Engineer: What surface does this nanobody cover? Its target is a response regulatory domain-containing protein from the Patescibacteria group.

The target sequence: MKVLIIEDDLFFQKFYSTKLTEVGFTADVASDGEQGIAKAREFMPDLIILDIIMPKRDGFGFLEDVAQDEGLKKIPILVFSTLGQEQDVQKALSLGAVGYVNKTFFDFDKLKERIEEAIKAKRP

The starting nanobody: EVQLVESGGGLVQPGRSLTLSCAASGFSIIGKTLGWYRQAPGKQRELVAAIFLRNTWYADSVKGRFTISRDNAKNSIYLQMNSLRPEDTALYYCARSIKRRGEPSELYWGQGTQVTVSS

Folding the sequences together gives this model.
């Protein structure tokens, strides 16, 4: 299973990549929403982990771009962000995210389970 | 004024232990992502350990030997280094990641503390 991580913070890149590799996933990383689109096309992941706060093209912009791309819009996108306000959650969901996780309260030992849940939610 | 001040480095024999400390001032470490980098002579700086709330990460070269921790009351993080090897010889830096809307994430770190492992 292939996961693309769109996150510009090096520490979070390491948290995700190491945890995903330990559970047998193949992971790749993009550091902004523009690189995220390019990497998604090249890598064709089974799921995208998306941060909102990023330079150049932020996570909301990425969601908008994916929604208009016939080849990418089927890929489930799970948002992981420190933004926790209801407005941010609703905006991400309305733009096509399959879920929204607040990093501050998330147990990263549950990452595999959360990814599998998100993939099921998109495929029904 | 944001400051990170590392301490606790020194010269030790292989197999011994050291604890590095990093005192933060000008900001609270609560809810921040912090870590330890090291730079050996002639090498690039590498991330060794990181901490975010209850989550920790370690480079493969130090797993099982190094432990990162924090003390919110002292506004400090620590690196417990056990079973030290000559290849752990490096200048060790405490680092903080700063994430701001519209800007690239930025690393901020102090002057470092030298660890030398030699017989």
């Amino acid at each position: 299973m292939k996961v693309l991580i769109i996150e510009d913070d090096l520490f979070f890149q390491k948290f995700y990549s190491t945890k995903l590799t330990e559970v047998g996933f193949t992971a790749d990383v993009a550091s902004d929403g523009e690189q995220g689109i390019a990497k998604a096309r090249e890598f064709m992941p089974d799921l995208i982990i998306l941060d909102i706060i990023m330079p150049k093209r932020d996570g909301f912009g990425f969601l908008e771009d994916v929604a208009q791309d016939e080849g990418l819009k089927k890929i489930p996108i799970l948002v992981f962000s420190t933004l926790g306000q209801e407005q941010d959650v609703q905006k991400a969901l309305s733009l096509g995210a399959v879920g929204y996780v607040n990093k501050t309260f998330f147990d990263f030992d549950k990452l595999k389970e959360r990814i599998e849940e998100a993939i099921k939610a998109k495929r029904p | 004024e944001v400051q990170l001040v590392e301490s606790g480095g020194g010269l030790v024999q292989p197999g011994r232990s050291l604890t590095l400390s990093c005192a933060a001032s000008g900001f609270s470490i609560i809810g921040k992502t912090l870590g330890w980098y090291r730079q050996a002579p002639g090498k690039q700086r590498e991330l060794v350990a990181a901490i975010f709330l209850r989550n920790t990460w370690y480079a493969d070269s130090v797993k099982g030997r190094f432990t990162i921790s924090r003390d919110n009351a002292k506004n400090s993080i620590y690196l417990q280094m056990n079973s030290l090897r000559p290849e752990d010889t490096a200048l060790y830096y405490c680092a903080r990641s700063i994430k701001r809307r519209g800007e690239p994430s930025e690393l901020y770190w102090g002057q470092g503390t030298q660890v030398t492992v030699s017989s």

Analyst: It covers a helical face bearing target Phe11, Phe12 and Phe15, an acidic cluster of Glu7, Asp8, Asp9 and Asp51, and the loop from Lys103 to Asp109. Numbering runs sequentially along each chain, without an antibody scheme. All structures and binding effects here are computed, not measured in a laboratory.

Engineer: With the starting design as the baseline, what comes of alanine 50 to isoleucine and asparagine 55 to valine?

Analyst: Predicted affinity decreases, so the baseline stays. In CDR2, position 50 still rests on target Phe11, while 55 keeps target Phe108 and adds Phe15. These contacts don't explain the decline.

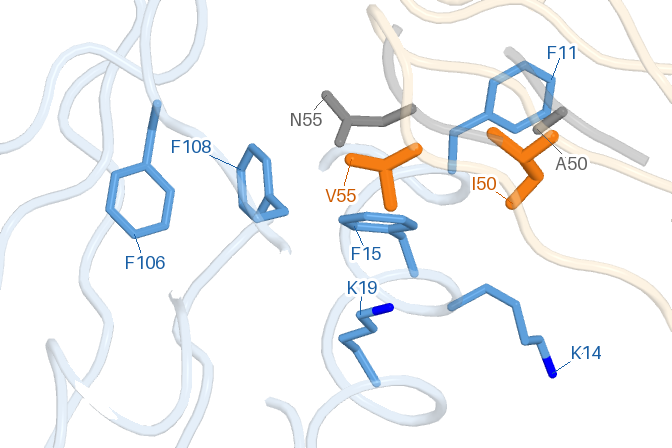
Alanine 50 to isoleucine and asparagine 55 to valine, with old side chains gray, new ones orange, and target residues including Phe11, Phe15 and Phe108 blue. These views use one predicted model apiece and draw its polar contacts as dashes; the description keeps to bonds found in a majority of the models.

Engineer: And glycine 35 to threonine with leucine 107 to tyrosine?

Analyst: Predicted binding is essentially unchanged, and neither is kept. Binder Thr35 meets target Phe11, which glycine only grazes, while 107 leaves Phe11 to hydrogen-bond with target Asp9 and the Leu10 backbone. The changes may offset each other.

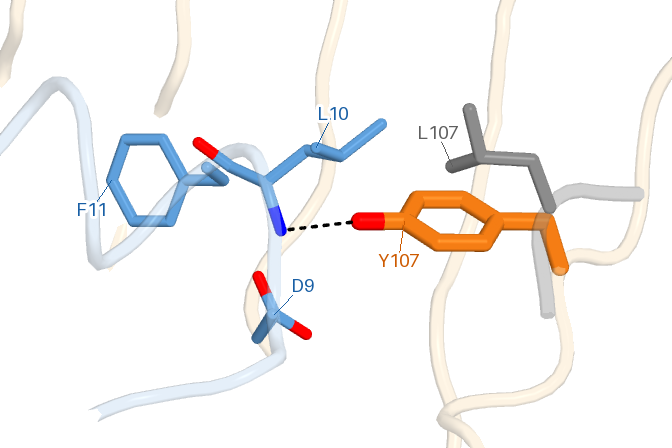
Leucine 107 to tyrosine, beside target Asp9, Leu10 and Phe11.

Engineer: What about lysine 99 to valine and serine 105 to tryptophan, in CDR3?

Analyst: This mutant is predicted to bind far worse and cannot be placed reliably. In the baseline, Lys99 forms salt bridges with target Glu7, Asp8 and Asp51, and Ser105 hydrogen-bonds to target Asp8. Hydrophobic replacements probably leave those acids without partners.

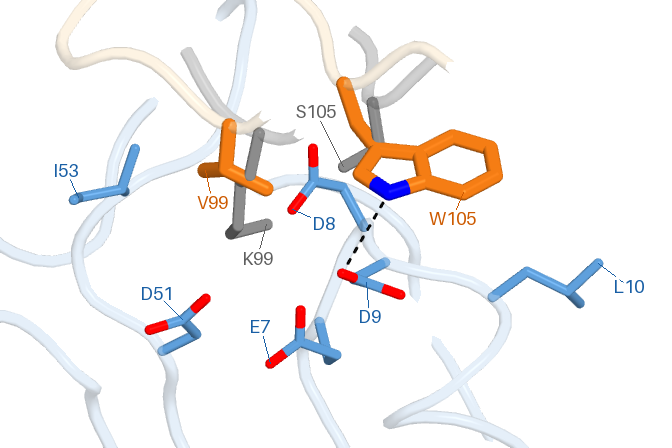
Lysine 99 to valine and serine 105 to tryptophan, with target Glu7, Asp8 and Asp51.

Engineer: Threonine 33 to proline with leucine 53 to glycine?

Analyst: The modelled interface improves, making this the baseline. Pro33 in CDR1 keeps target Phe11 and adds Phe12. Binder position 53 loses target Thr104, but binder Asn55 gains a hydrogen bond to the target's Phe108 backbone. Proline's nonpolar ring may suit the aromatic patch, or glycine may let CDR2 settle.

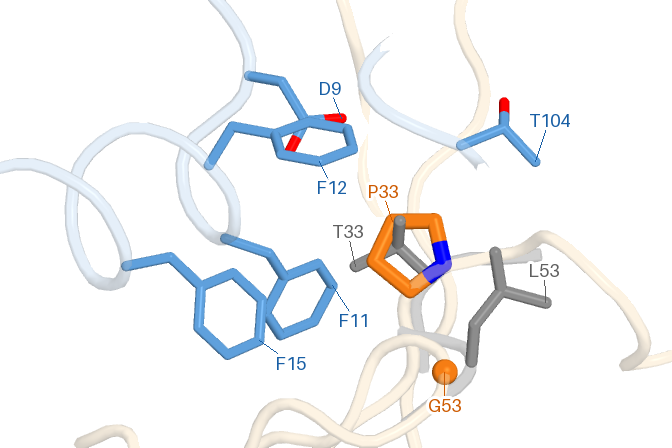
Threonine 33 to proline and leucine 53 to glycine, with target Phe11, Phe12 and Thr104.

Engineer: How about glycine 31 to leucine, tryptophan 57 to methionine and leucine 107 to histidine?

Analyst: Predicted affinity increases greatly, and all three carry forward. Binder Leu31 reaches target Thr104 and Phe105, where glycine has no steady partner. Met57 keeps target Phe15 and Thr18, without tryptophan's Lys14 contact or Thr18 hydrogen bond, and His107 only brushes target Phe11. The backbone of binder Thr56 also gains a hydrogen bond to target Lys19. Burying Leu31 plausibly helps, though its share isn't isolated.

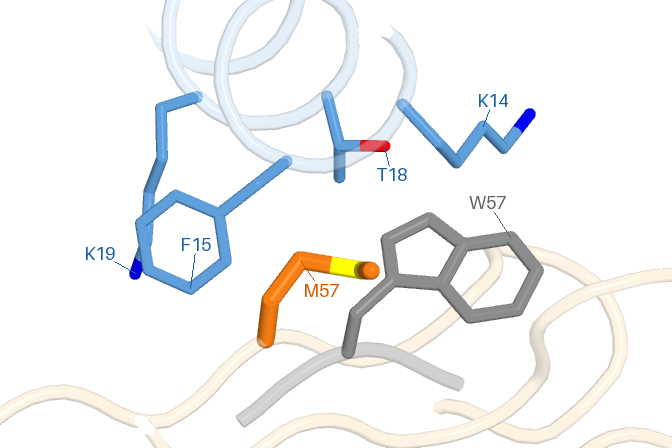
Tryptophan 57 to methionine, beside target Lys14, Phe15 and Thr18.

Engineer: Proline 33 to alanine, phenylalanine 52 to glutamate and arginine 54 to proline?

Analyst: Together they are predicted to destabilize the complex severely. Ala33 keeps proline's partners, but Glu52 retains only target Phe12, losing Phe11, Lys103 and Thr104, and Pro54 loses target Asp107. A charge among aromatic rings is probably costly.

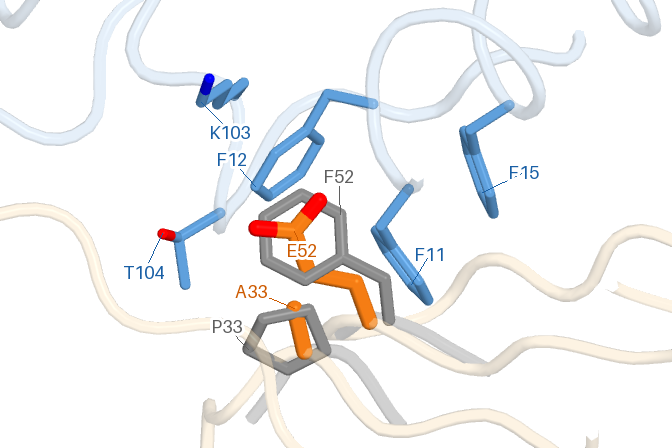
Phenylalanine 52 to glutamate and proline 33 to alanine, near target Phe11, Phe12 and Phe15.

Engineer: Take proline 33 to glycine, asparagine 55 to leucine and lysine 99 to phenylalanine.

Analyst: That is expected to be a much weaker binder, with no dependable pose. Phenylalanine cannot replace Lys99's salt bridges, and leucine lacks the amide of Asn55, which now hydrogen-bonds to the target backbone at Phe106 and Phe108. Either loss could matter.

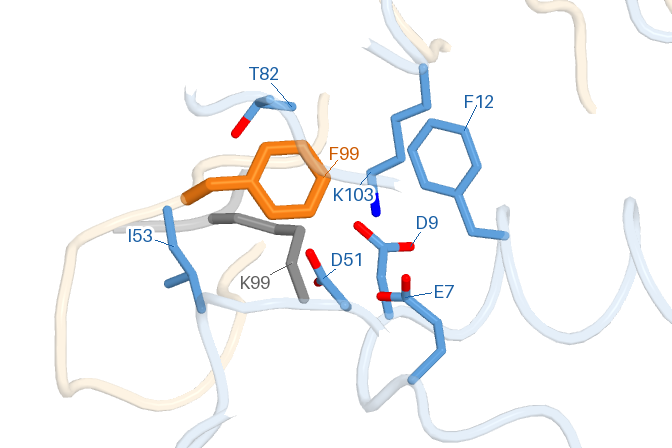
Lysine 99 to phenylalanine, with target Glu7, Asp9 and Asp51.

Engineer: Methionine 57 to aspartate, arginine 101 to tyrosine and serine 105 to tyrosine?

Analyst: Predicted affinity drops steeply, and the mutant's placement is uncertain. The baseline's Met57 lies against target Phe15, its Arg101 pairs with target Asp88, and its Ser105 bonds to target Asp8. The substitutions may disrupt any of these.

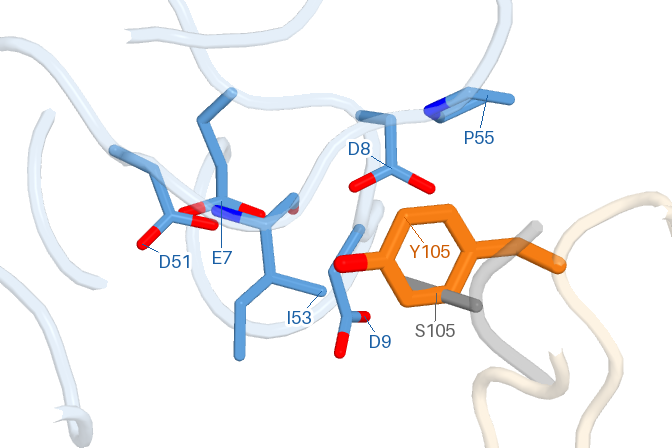
Serine 105 to tyrosine, laid onto the baseline's pose near target Asp8, Asp9 and Pro55.

Engineer: What happens with isoleucine 29 to valine, isoleucine 30 to serine and asparagine 55 to aspartate?

Analyst: Predicted affinity holds about level, so the baseline stands. Binder positions 29 and 30 have no steady target contact either way. Asp55 keeps the hydrogen bond to the target's Phe108 backbone, and seems tolerated despite nearby like charges on target Asp107 and Asp109.

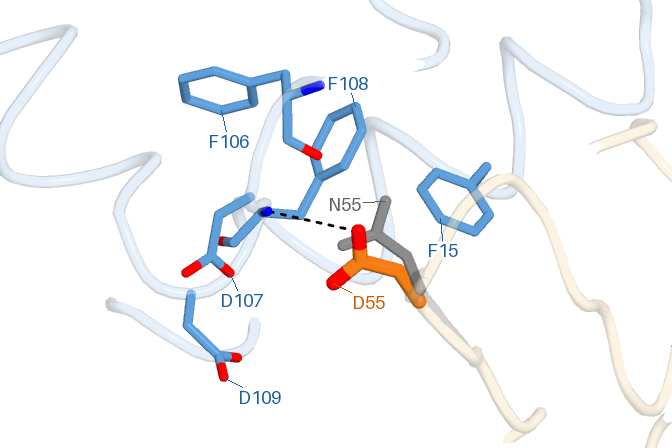
Asparagine 55 to aspartate, beside target Asp107, Phe108 and Asp109.

Engineer: And glycine 35 to valine, alanine 50 to isoleucine and asparagine 55 to valine?

Analyst: The modelled interface deteriorates sharply. Val55 loses the hydrogen bonds to the target backbone. Target Phe11 leaves binder positions 33, 47, 50 and 52 and lies against 35, 37 and 95, suggesting that added bulk displaces it from its seat.

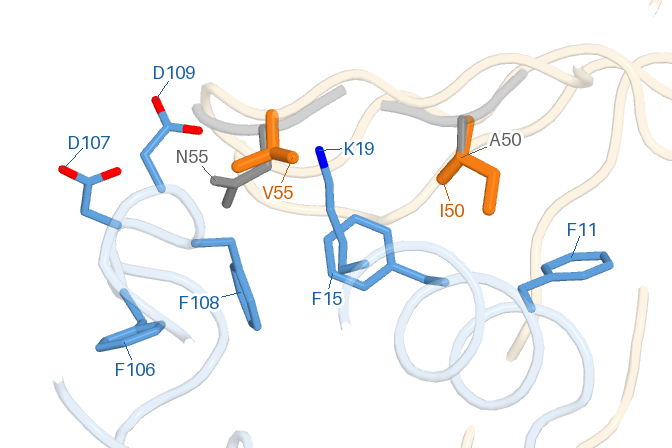
Alanine 50 to isoleucine and asparagine 55 to valine, with target Phe11, Phe15 and Phe108.

Engineer: Glycine 35 to tyrosine, arginine 54 to phenylalanine and lysine 99 to glutamate?

Analyst: The mutant is predicted to bind much worse. Glu99 pairs with target Lys103 but faces the target acids Glu7, Asp9 and Asp51, which likely repel it. Tyr35 meets target Phe11, while Phe54 loses target Asp107 and binder Leu31 loses its contacts.

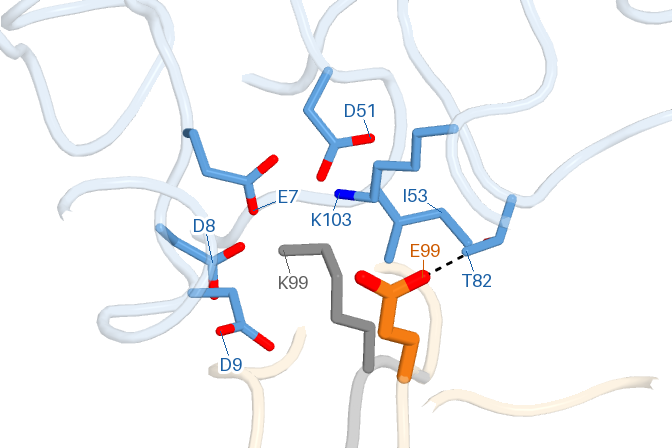
Lysine 99 to glutamate, among target Glu7, Asp9, Asp51 and Lys103.

Engineer: What of alanine 50 to tryptophan, methionine 57 to leucine and serine 105 to histidine?

Analyst: A large decrease in predicted affinity follows. Trp50 adds target Phe12 and Leu57 adds target Lys14, yet binder Pro33 and Phe52 lose target Phe11, and position 105 loses its backbone hydrogen bond to target Asp8. Tryptophan may be crowding its neighbours.

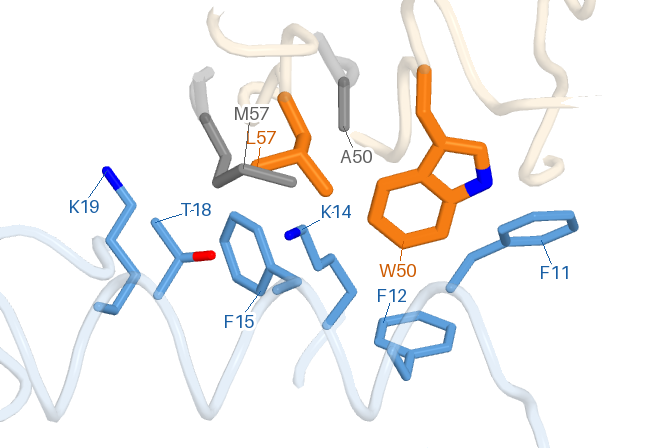
Methionine 57 to leucine and alanine 50 to tryptophan, near target Phe11, Lys14 and Phe15.

Engineer: Leucine 31 to isoleucine, methionine 57 to aspartate and arginine 101 to phenylalanine?

Analyst: A far weaker binder is expected, with no trustworthy pose to inspect. Phenylalanine cannot keep Arg101's salt bridge to target Asp88, and aspartate probably suits target Phe15 less than methionine does. Ile31's effect is unclear.

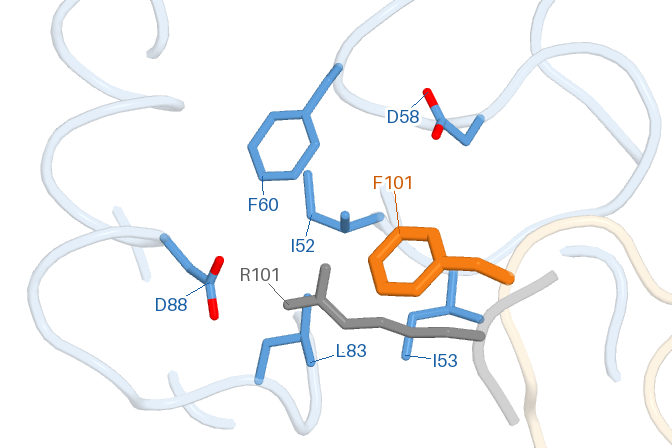
Arginine 101 to phenylalanine, with target Leu83 and Asp88.

Engineer: Proline 33 to tryptophan, threonine 56 to valine and lysine 99 to leucine?

Analyst: These are predicted to destabilize the complex greatly, leaving its arrangement unresolved. Leu99 offers the target's acids no charge, and Trp33 may be too large for proline's place against target Phe11 and Phe12. Binder Thr56 bonds through its backbone, which valine could in principle preserve.

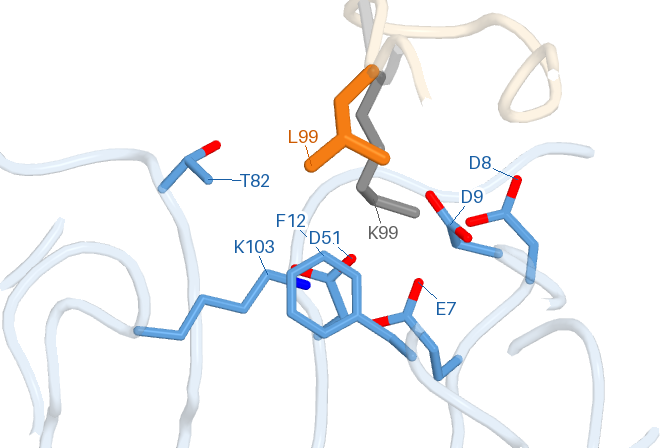
Lysine 99 to leucine, with target Glu7, Asp8 and Asp51.

Engineer: Phenylalanine 52 to leucine, isoleucine 98 to valine and glutamate 106 to tyrosine?

Analyst: This mutant is predicted to bind better and becomes the baseline. Leu52 keeps target Phe12 and trades Phe11, Lys103 and Thr104 for Phe15 and Phe108. Val98 just grazes target Asp9, and binder position 106 has no steady contact before or after. Leucine may fit the rings better, though removing a negative charge near an acidic surface could also help.

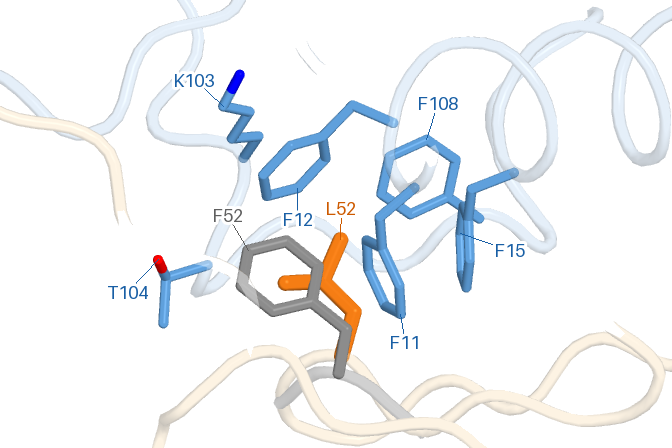
Phenylalanine 52 to leucine, among target Phe12, Phe15 and Phe108.

Engineer: Which design is best overall?

Analyst: That one, with a confidently modelled interface and predicted binding far better than the start's. It carries Leu31, Pro33, Leu52, Gly53, Met57, Val98, Tyr106 and His107.

Its sequence: EVQLVESGGGLVQPGRSLTLSCAASGFSIILKPLGWYRQAPGKQRELVAAILGRNTMYADSVKGRFTISRDNAKNSIYLQMNSLRPEDTALYYCARSVKRRGEPSYHYWGQGTQVTVSS

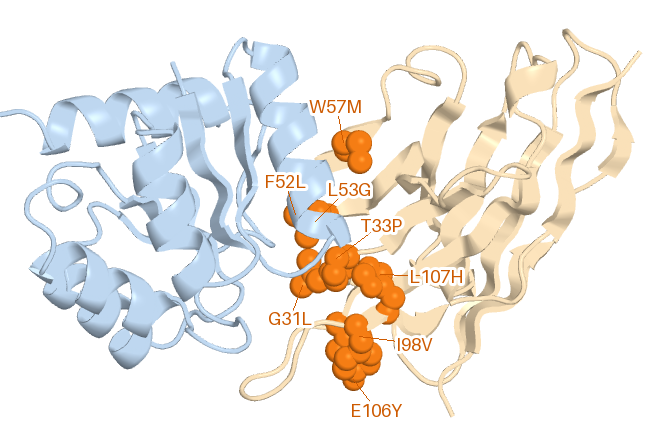
The whole final complex, target pale blue and binder pale orange, with side chains that differ from the start as orange spheres.

Engineer: So what does this target want from a binder?

Analyst: Because the substitutions come in groups, each position's preference is an inference. For the target's acids, the predictions favor lysine at binder position 99, a small hydrogen-bonding serine at 105 and arginine at 101. For its phenylalanine-rich surface, they favor moderate nonpolar side chains: leucine at 31 and 52, proline at 33 and methionine at 57, with a small alanine at 50. At 55 they favor asparagine, or a similar residue able to hydrogen-bond to the target backbone.

They disfavor replacing Lys99, putting aromatics at 101 or 105, enlarging position 50, and placing acids at 52 or 57. Extra contacts from a bigger side chain are no sure gain in predicted affinity, especially when neighbouring binder residues lose their hold on target Phe11.